The starting design is an antibody Fv that sits against a RidA family protein from Hyphomicrobiales, reaching it with loops from both chains. Every structure and outcome here is computed by a predictive model, and nothing has been measured in a laboratory.

Target sequence: MTGQAKVDDTLLADAAYLPGQVANLTRGASVTAQTNEILERINDMLLREGTDKSEIILANIWLRDLASFEEMNRVWGAWMPDGGTPRRATFEDKNLPPMCAVRIDVAASRKSGGRQIF

Starting design: VH: EVQLVQSGAEVKKPGESLKISCKGSGYTFTSHWIGWVRQMPGKGLEWMGDIVPKHSFTTYSEKFKVQVTISADKSISTAYLQWSSLKASDTAMYYCARYANDDGGKSITALDYWGQGTLVTVSS VL: DIVMTQTPLSLSVTPGQPASISCRSSQSLDYSADYSDLHWYLQKPGQSPQLLIYKVSNRFSGVPDRFSGSGSGTDFTLKISRVEAEDVGVYYCSQLLLLPETFGQGTKVEIK

Predicted starting complex, target first:
């Protein structure tokens, strides 16, 4: 168990799962910059899956150095909408890709849309 | 005042089904996850799984994944724990409990309020 | 699974004396340089568990200041500065860092 929460198989078919996101453009930059890039990409990916960040139920966060927790957490907290309270686990991983300080994966529920048929 | 009120004690035979309930009041039900914890007679606490009532998303301990179903009806602020076929080894006290929210990280944390427990006795 | 090991499993204390309970995890519970995912519960005789301390050292609402927690990494301690009759029960540590969530096996505290 490498720090990932287990997800109910029934809901996984209806969930959007975004594995291991790391920075591309901001590699080597601050934890703040890398976290912002990752969260922006996650937001865009969730929108393409028909859901959004308010539906996140699970997040795993890996930090190269746990000393970066408060910096990452400040960006996360500002990004998450009020009332969003996922299960979140944060871990140290000294083996992240070169110059990456943060990796995040998420699972979000899919919005069931009501559709009127005329 | 935050309260979690569970359904009453049950005496069942092996093979019977059962659904027990946990009704939350004094807070916004959909804002907090609900967990289920088993305590076998004379034993400690075991996490069984949890549910996010807003989404009906469930997470199970691998030990309990195929033995029980966790569900919720947010319109009546109630979570459920259900067996399709009880075994004598299911005899235990079952608690529901609410997860606190960690405002700094916008994530869940410890179980801050607990139900009174539902004693389930399964015997021939 | 993260195994949580409590010592002692049973503790008999003269009223007014201090008590100390150890909880050891099979792997680090740290999630930051300063914080660990370790919580303490008390189950009084015939009652449901109740939250005492969360995130190592934060007392939950209504918990007397004679209860304190400390520790980091894999080693954590709950202290009761002066045990009172109402403190009798079983104390459990727990973690939510990794699934499945796990509890220690419990420490029974008795007066005498």

Numbering runs sequentially along each chain. The target's Arg87 lies at the centre of the interface, where it forms salt bridges with heavy-chain Asp50 and light-chain Glu101. The heavy chain's third binding loop, CDR-H3, follows the target from Asn73 to Arg88, while CDR-H2 covers the target's Glu55 and Ile57. The light-chain loops rest on the target's Phe69, Thr90 and Phe91.

Step 1 changes light-chain tyrosine 31 to asparagine and proline 100 to glutamine. The tyrosine, in CDR-L1, lies against target Phe69 and Thr90; the proline, in CDR-L3, has no lasting contact. The variant is predicted to bind worse and is set aside. The antibody shifts, the asparagine meets target Phe91, and the glutamine grazes target Leu11 and Arg87. Losing the aromatic contact may be responsible, although either mutation could contribute.

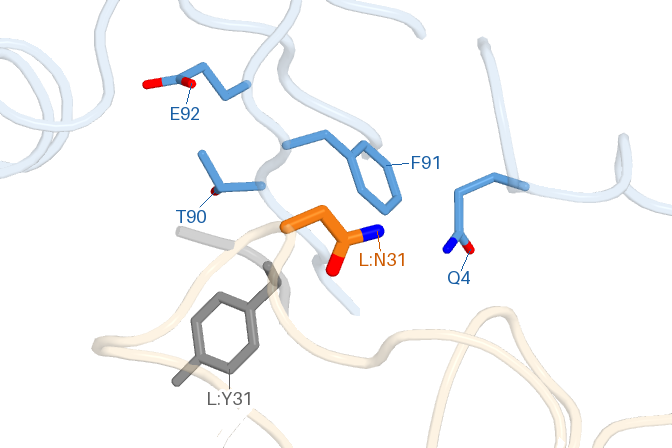
Light-chain tyrosine 31 (gray) to asparagine (orange), with target Thr90, Phe91 and Glu92 in blue and the old binder laid onto the new pose. Each close-up shows one of several predicted models, with close polar atoms joined by dashes; the text follows the consensus of the predictions, so the two can differ.

Step 2 changes light-chain serine 36 to isoleucine and leucine 99 to isoleucine. The serine, in CDR-L1, has no regular partner, whereas the leucine, in CDR-L3, touches target Ala5 and Arg87. Predicted binding is much weaker, and both are dropped. The model cannot place the variant reliably, so contacts offer no explanation.

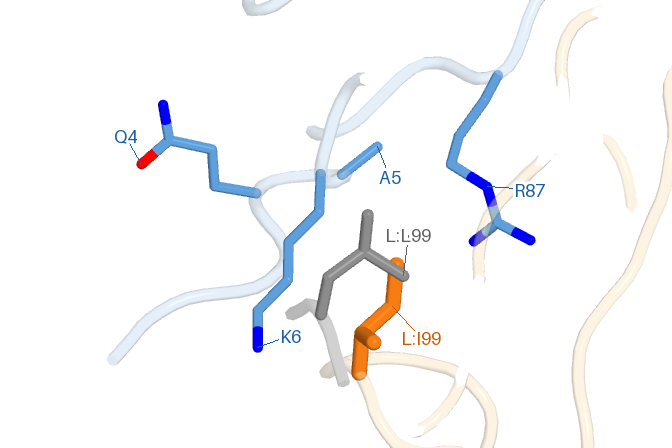
Light-chain leucine 99 to isoleucine, near target Ala5 and Arg87.

Step 3 changes heavy-chain tryptophan 33 to phenylalanine and tyrosine 99 to tryptophan. The original tryptophan, in CDR-H1, covers target Ile57, Pro86 and Arg87 and hydrogen-bonds to the Thr85 backbone. The tyrosine, in CDR-H3, hydrogen-bonds to target Arg87. This pair greatly underperforms in silico and is discarded. No dependable pose emerges. Phenylalanine lacks tryptophan's hydrogen-bond donor, and resizing two rings may spoil the fit around the arginine.

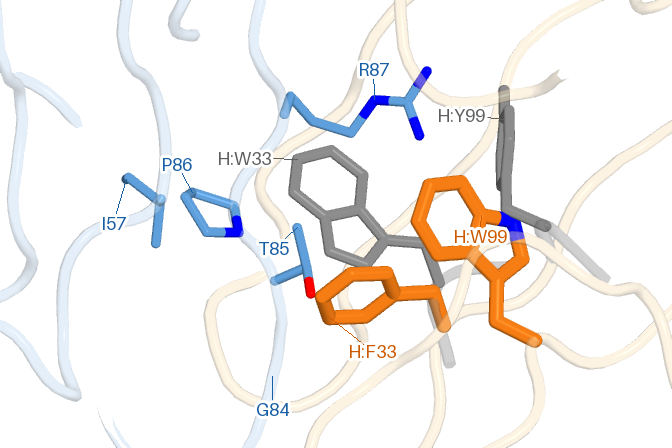
Heavy-chain tryptophan 33 to phenylalanine and tyrosine 99 to tryptophan, with target Ile57, Thr85, Pro86 and Arg87.

Step 4 changes light-chain aspartate 30 to tyrosine and leucine 98 to tryptophan. The aspartate, in CDR-L1, only brushes target Leu66; the leucine, in CDR-L3, rests on target Gly3 and Phe91. The result is less likely to bind, by the model, and is not kept. Its placement is uncertain, so crowding by the larger rings is only a guess.

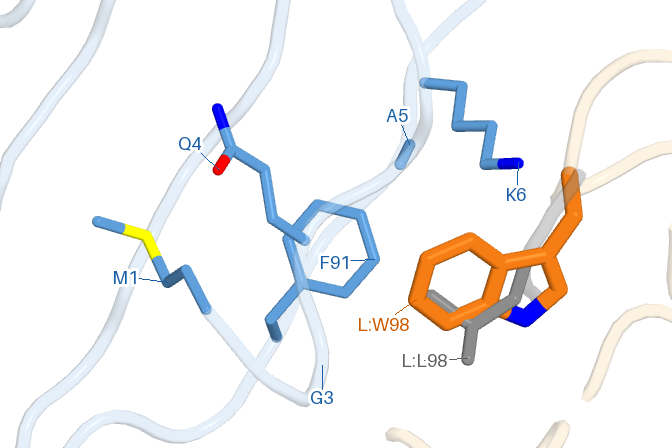
Light-chain leucine 98 to tryptophan, near target Gly3, Gln4 and Phe91.

Step 5 changes heavy-chain glycine 105 to tryptophan in CDR-H3, where the glycine backbone hydrogen-bonds to target Trp76 and Arg88. The variant is expected to be a much weaker binder, so the starting design stays. The model finds no convincing pose, perhaps because the large, rigid ring cannot fit where the loop approaches the target so closely.

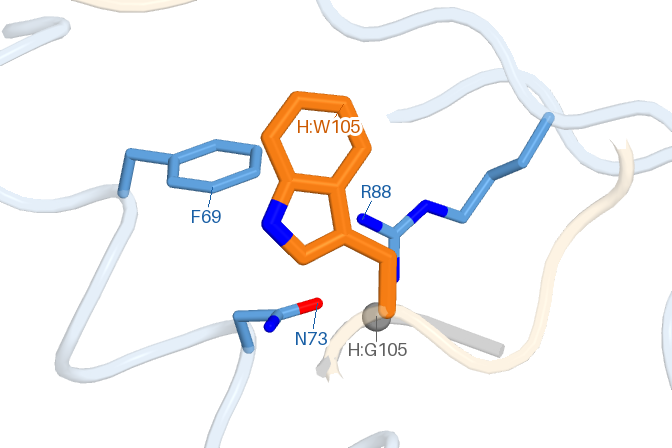
Heavy-chain glycine 105 to tryptophan, with target Phe69, Asn73 and Arg88.

Step 6 changes heavy-chain tyrosine 99 to phenylalanine and asparagine 101 to arginine, both in CDR-H3. The tyrosine hydrogen-bonds to target Arg87, and the asparagine lies against target Thr85. Predicted binding is weaker, and neither is retained. There is no reliable structure to inspect. The missing hydroxyl, or a long, positive side chain not far from the target's arginine, could be the cause.

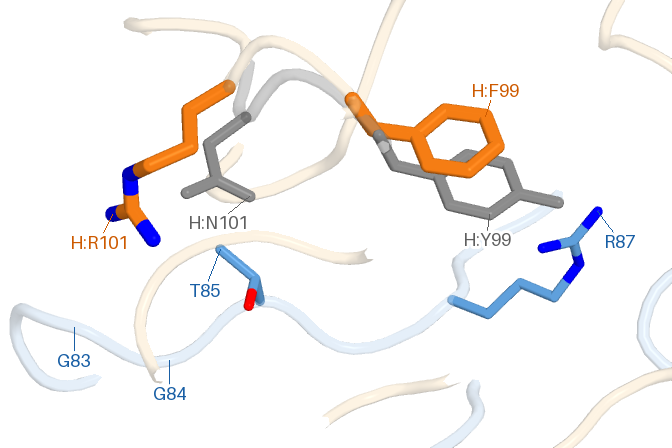
Heavy-chain tyrosine 99 to phenylalanine and asparagine 101 to arginine, near target Gly84, Thr85 and Arg87.

Step 7 changes light-chain aspartate 30 to threonine and leucine 97 to asparagine. The aspartate skims target Leu66, and the leucine, in CDR-L3, leans on target Phe91. The variant is predicted to bind better and becomes the best design so far.

The threonine still skims Leu66, and the asparagine lightly touches target Ala5 and Arg87 through Ala89. Nearby, light-chain Ser32 gains a hydrogen bond to target Glu70, and light-chain Tyr35 meets target Phe69. Some contacts disappear, including the bond from heavy-chain Tyr99 to target Arg87. The benefit may come from CDR-L1 resettling on the target's helix, but neither mutation can be credited alone.

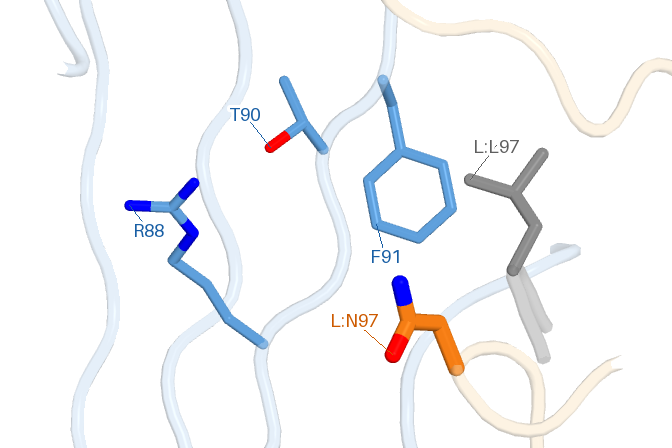
Light-chain leucine 97 to asparagine, with target Arg88, Thr90 and Phe91.

Step 8 changes heavy-chain histidine 55 to asparagine and light-chain asparagine 97 back to leucine. The histidine, in CDR-H2, hydrogen-bonds to target Glu55 and touches Ser109; the light-chain asparagine makes only glancing contacts. The variant underperforms the best design so far by a wide margin in silico and is dropped. Heavy-chain Asn55 bonds to both target residues, and the leucine covers target Ala89 and Phe91, but light-chain Ser32 loses target Glu70. The leucine may undo the loop arrangement of step 7, though losing the histidine could also matter.

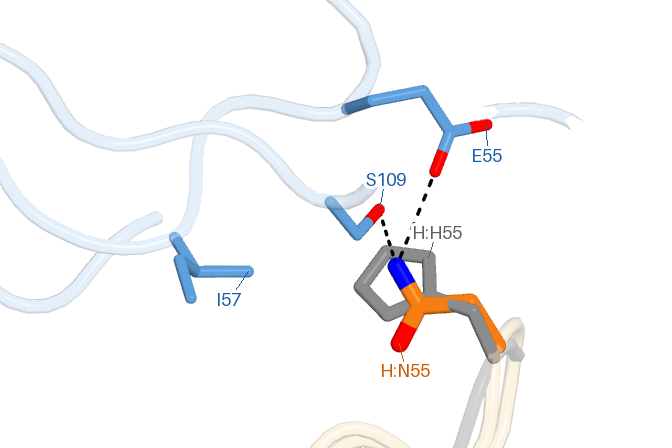
Heavy-chain histidine 55 to asparagine, with target Glu55, Ile57 and Ser109.

Step 9 changes heavy-chain threonine 58 to tryptophan and light-chain tyrosine 31 to histidine. The threonine, in CDR-H2, now just reaches target Leu11, while the tyrosine rests on target Phe69 and Thr90. By the model, this variant is far less likely to bind, and it is discarded. Its pose is unresolved. Histidine may replace the larger tyrosine ring poorly, or the tryptophan may crowd the interface.

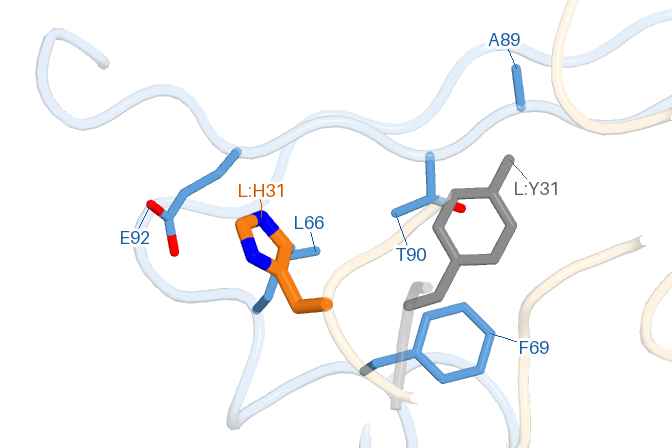
Light-chain tyrosine 31 to histidine, near target Phe69 and Thr90, with the variant laid onto the earlier design's pose.

Step 10 changes heavy-chain glycine 105 to leucine. In the best design so far, this glycine no longer holds a steady contact. Predicted binding is stronger, and the mutation is carried forward. The leucine lies against target Phe69, its backbone bonds to target Trp76 and Arg88, and heavy-chain Gly104 regains its bond to target Asn73. The site appears to have room for a medium, flexible hydrophobic group that anchors the loop, though not for tryptophan.

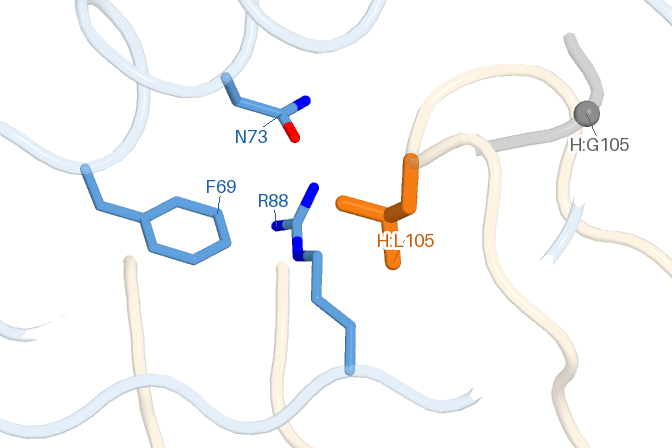
Heavy-chain glycine 105 to leucine, near target Phe69, Asn73 and Arg88, with the old binder laid onto the new pose.

Step 11 changes light-chain tyrosine 31 to asparagine on its own, replacing the ring that lies on target Phe69 and Thr90. The variant is predicted to bind much worse, so the tyrosine stays. The asparagine hydrogen-bonds to the target's Thr90 backbone, but the ring's packing is gone, as are bonds from CDR-L3 to target Arg87 and Arg88. This isolated mutation suggests that a new hydrogen bond cannot replace aromatic packing here.

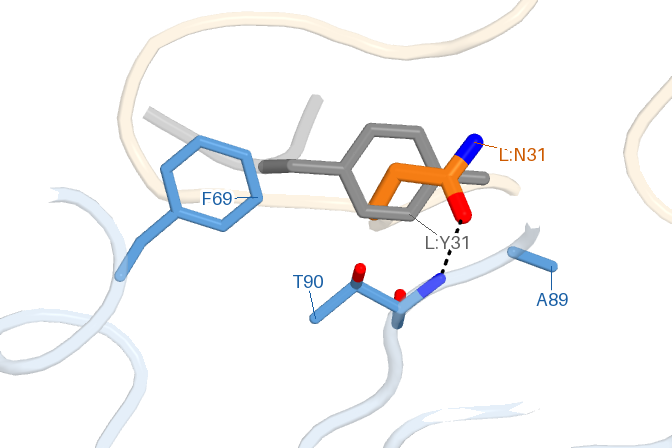
Light-chain tyrosine 31 to asparagine, with target Phe69, Ala89 and Thr90.

Step 12 changes light-chain glutamine 27 to asparagine and glutamate 101 to isoleucine. The glutamine, in CDR-L1, has no stable contact; the glutamate, in CDR-L3, lies along target Arg87 and forms a salt bridge with it. The variant outperforms the best design so far in silico and replaces it.

The asparagine still has no steady partner, and the isoleucine only grazes Arg87. However, the pose shifts: heavy-chain Tyr99 again bonds to the arginine, and heavy-chain His55 and Phe57 regain target Ile57 and Leu11, respectively, while CDR-L3 loses hydrogen bonds. The salt bridge may be dispensable because heavy-chain Asp50 also pairs with the arginine, although the two mutations' effects cannot be separated.

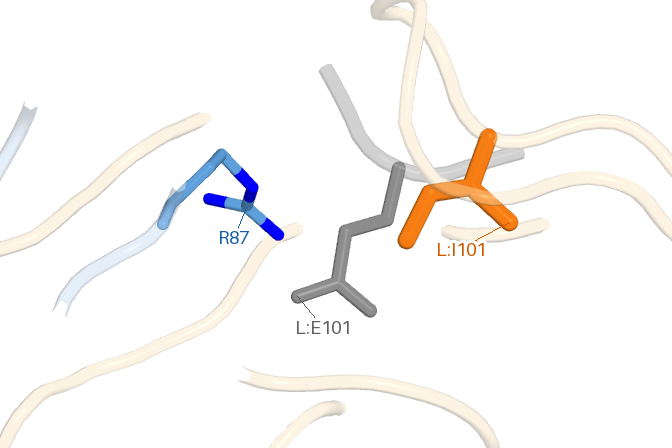
Light-chain glutamate 101 to isoleucine, beside target Arg87.

Step 13 changes heavy-chain lysine 54 to isoleucine and light-chain asparagine 97 to tyrosine. The lysine, in CDR-H2, forms a salt bridge with target Glu55, and the asparagine brushes target Arg88 and Ala89. The result is expected to be a far weaker binder and is not kept. The isoleucine finds no lasting partner, while the tyrosine touches target Phe91 and bonds to the Thr90 backbone. The lost charge pair, the added bulk in CDR-L3, or both may be to blame.

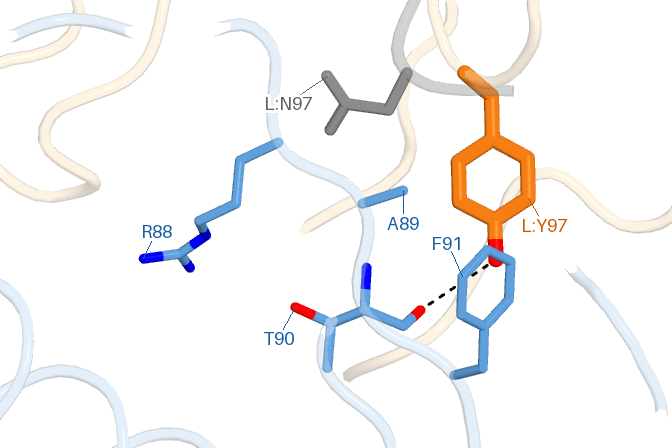
Light-chain asparagine 97 to tyrosine, with target Arg88 through Phe91.

Step 14 changes heavy-chain histidine 55 to asparagine and leucine 105 back to glycine. The histidine contacts target Glu55, Ile57 and Ser109, and the leucine engages target Phe69, Trp76 and Arg88. Predicted binding is weaker, and both are dropped. In a shifted pose, the asparagine bonds to target Glu55 and Ser109, the glycine scarcely reaches target Thr85, and its neighbours lose their bonds to target Asn73 and Gly77. This fits an anchoring role for the leucine, though the histidine may contribute too.

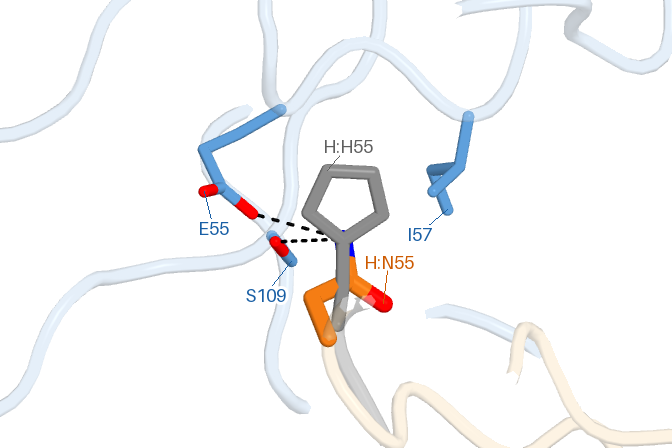
Heavy-chain histidine 55 to asparagine, near target Glu55, Ile57 and Ser109, with the old binder laid onto the new pose.

Step 15 changes heavy-chain asparagine 101 to glutamine. The asparagine both touches target Thr85 and hydrogen-bonds to it. Predicted binding is about the same, and the best design so far stands. The glutamine keeps the contact without the hydrogen bond, which suggests that this bond contributes little.

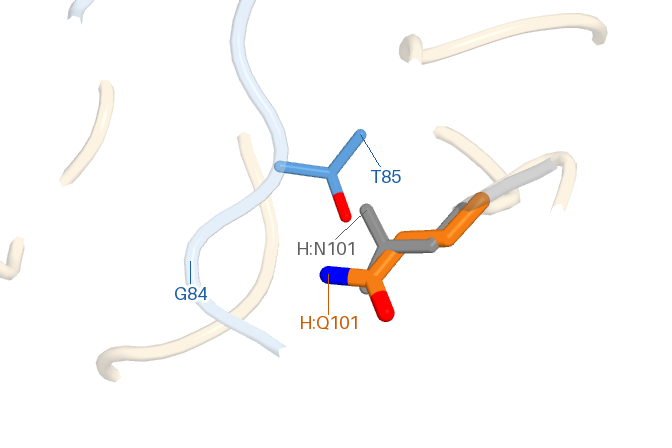
Heavy-chain asparagine 101 to glutamine, with target Gly84 and Thr85.

The overall best design comes from step 12. It carries heavy-chain glycine 105 to leucine, together with light-chain glutamine 27 to asparagine, aspartate 30 to threonine, leucine 97 to asparagine and glutamate 101 to isoleucine. It is predicted to bind far better than the start, and its interface is modelled with confidence.

Final design: VH: EVQLVQSGAEVKKPGESLKISCKGSGYTFTSHWIGWVRQMPGKGLEWMGDIVPKHSFTTYSEKFKVQVTISADKSISTAYLQWSSLKASDTAMYYCARYANDDGLKSITALDYWGQGTLVTVSS VL: DIVMTQTPLSLSVTPGQPASISCRSSNSLTYSADYSDLHWYLQKPGQSPQLLIYKVSNRFSGVPDRFSGSGSGTDFTLKISRVEAEDVGVYYCSQLNLLPITFGQGTKVEIK

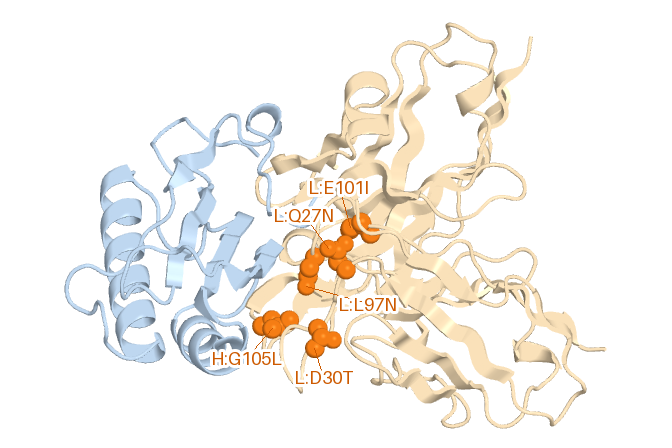
The final complex, with the target pale blue, the binder pale orange and side chains that differ from the start as orange spheres.

The predictions favor a binder that surrounds the target's Phe69 with hydrophobic side chains. The clearest evidence is for a medium aliphatic residue, leucine, at heavy-chain 105 and an aromatic tyrosine at light-chain 31. Light-chain Tyr35 joins this patch, and light-chain Ser32 offers a hydrogen bond to the adjacent target Glu70.

Around target Thr85 to Arg87, the favored design keeps heavy-chain Trp33, Tyr99 and Ile108 for packing and hydrogen bonds, with heavy-chain Asp50 supplying negative charge. Light-chain 101 need not be acidic, and heavy-chain 101 accepts either amide. Paired mutations give more tentative support to heavy-chain Lys54 and His55 facing target Glu55, a small polar residue at light-chain 97, and leucines at light-chain 98 and 99.

The predictions argue against tryptophan at heavy-chain 105 and against shrinking light-chain Tyr31. They also give reason for caution with bulky residues near target Phe91, since a variant can gain contacts there and still be predicted to bind worse.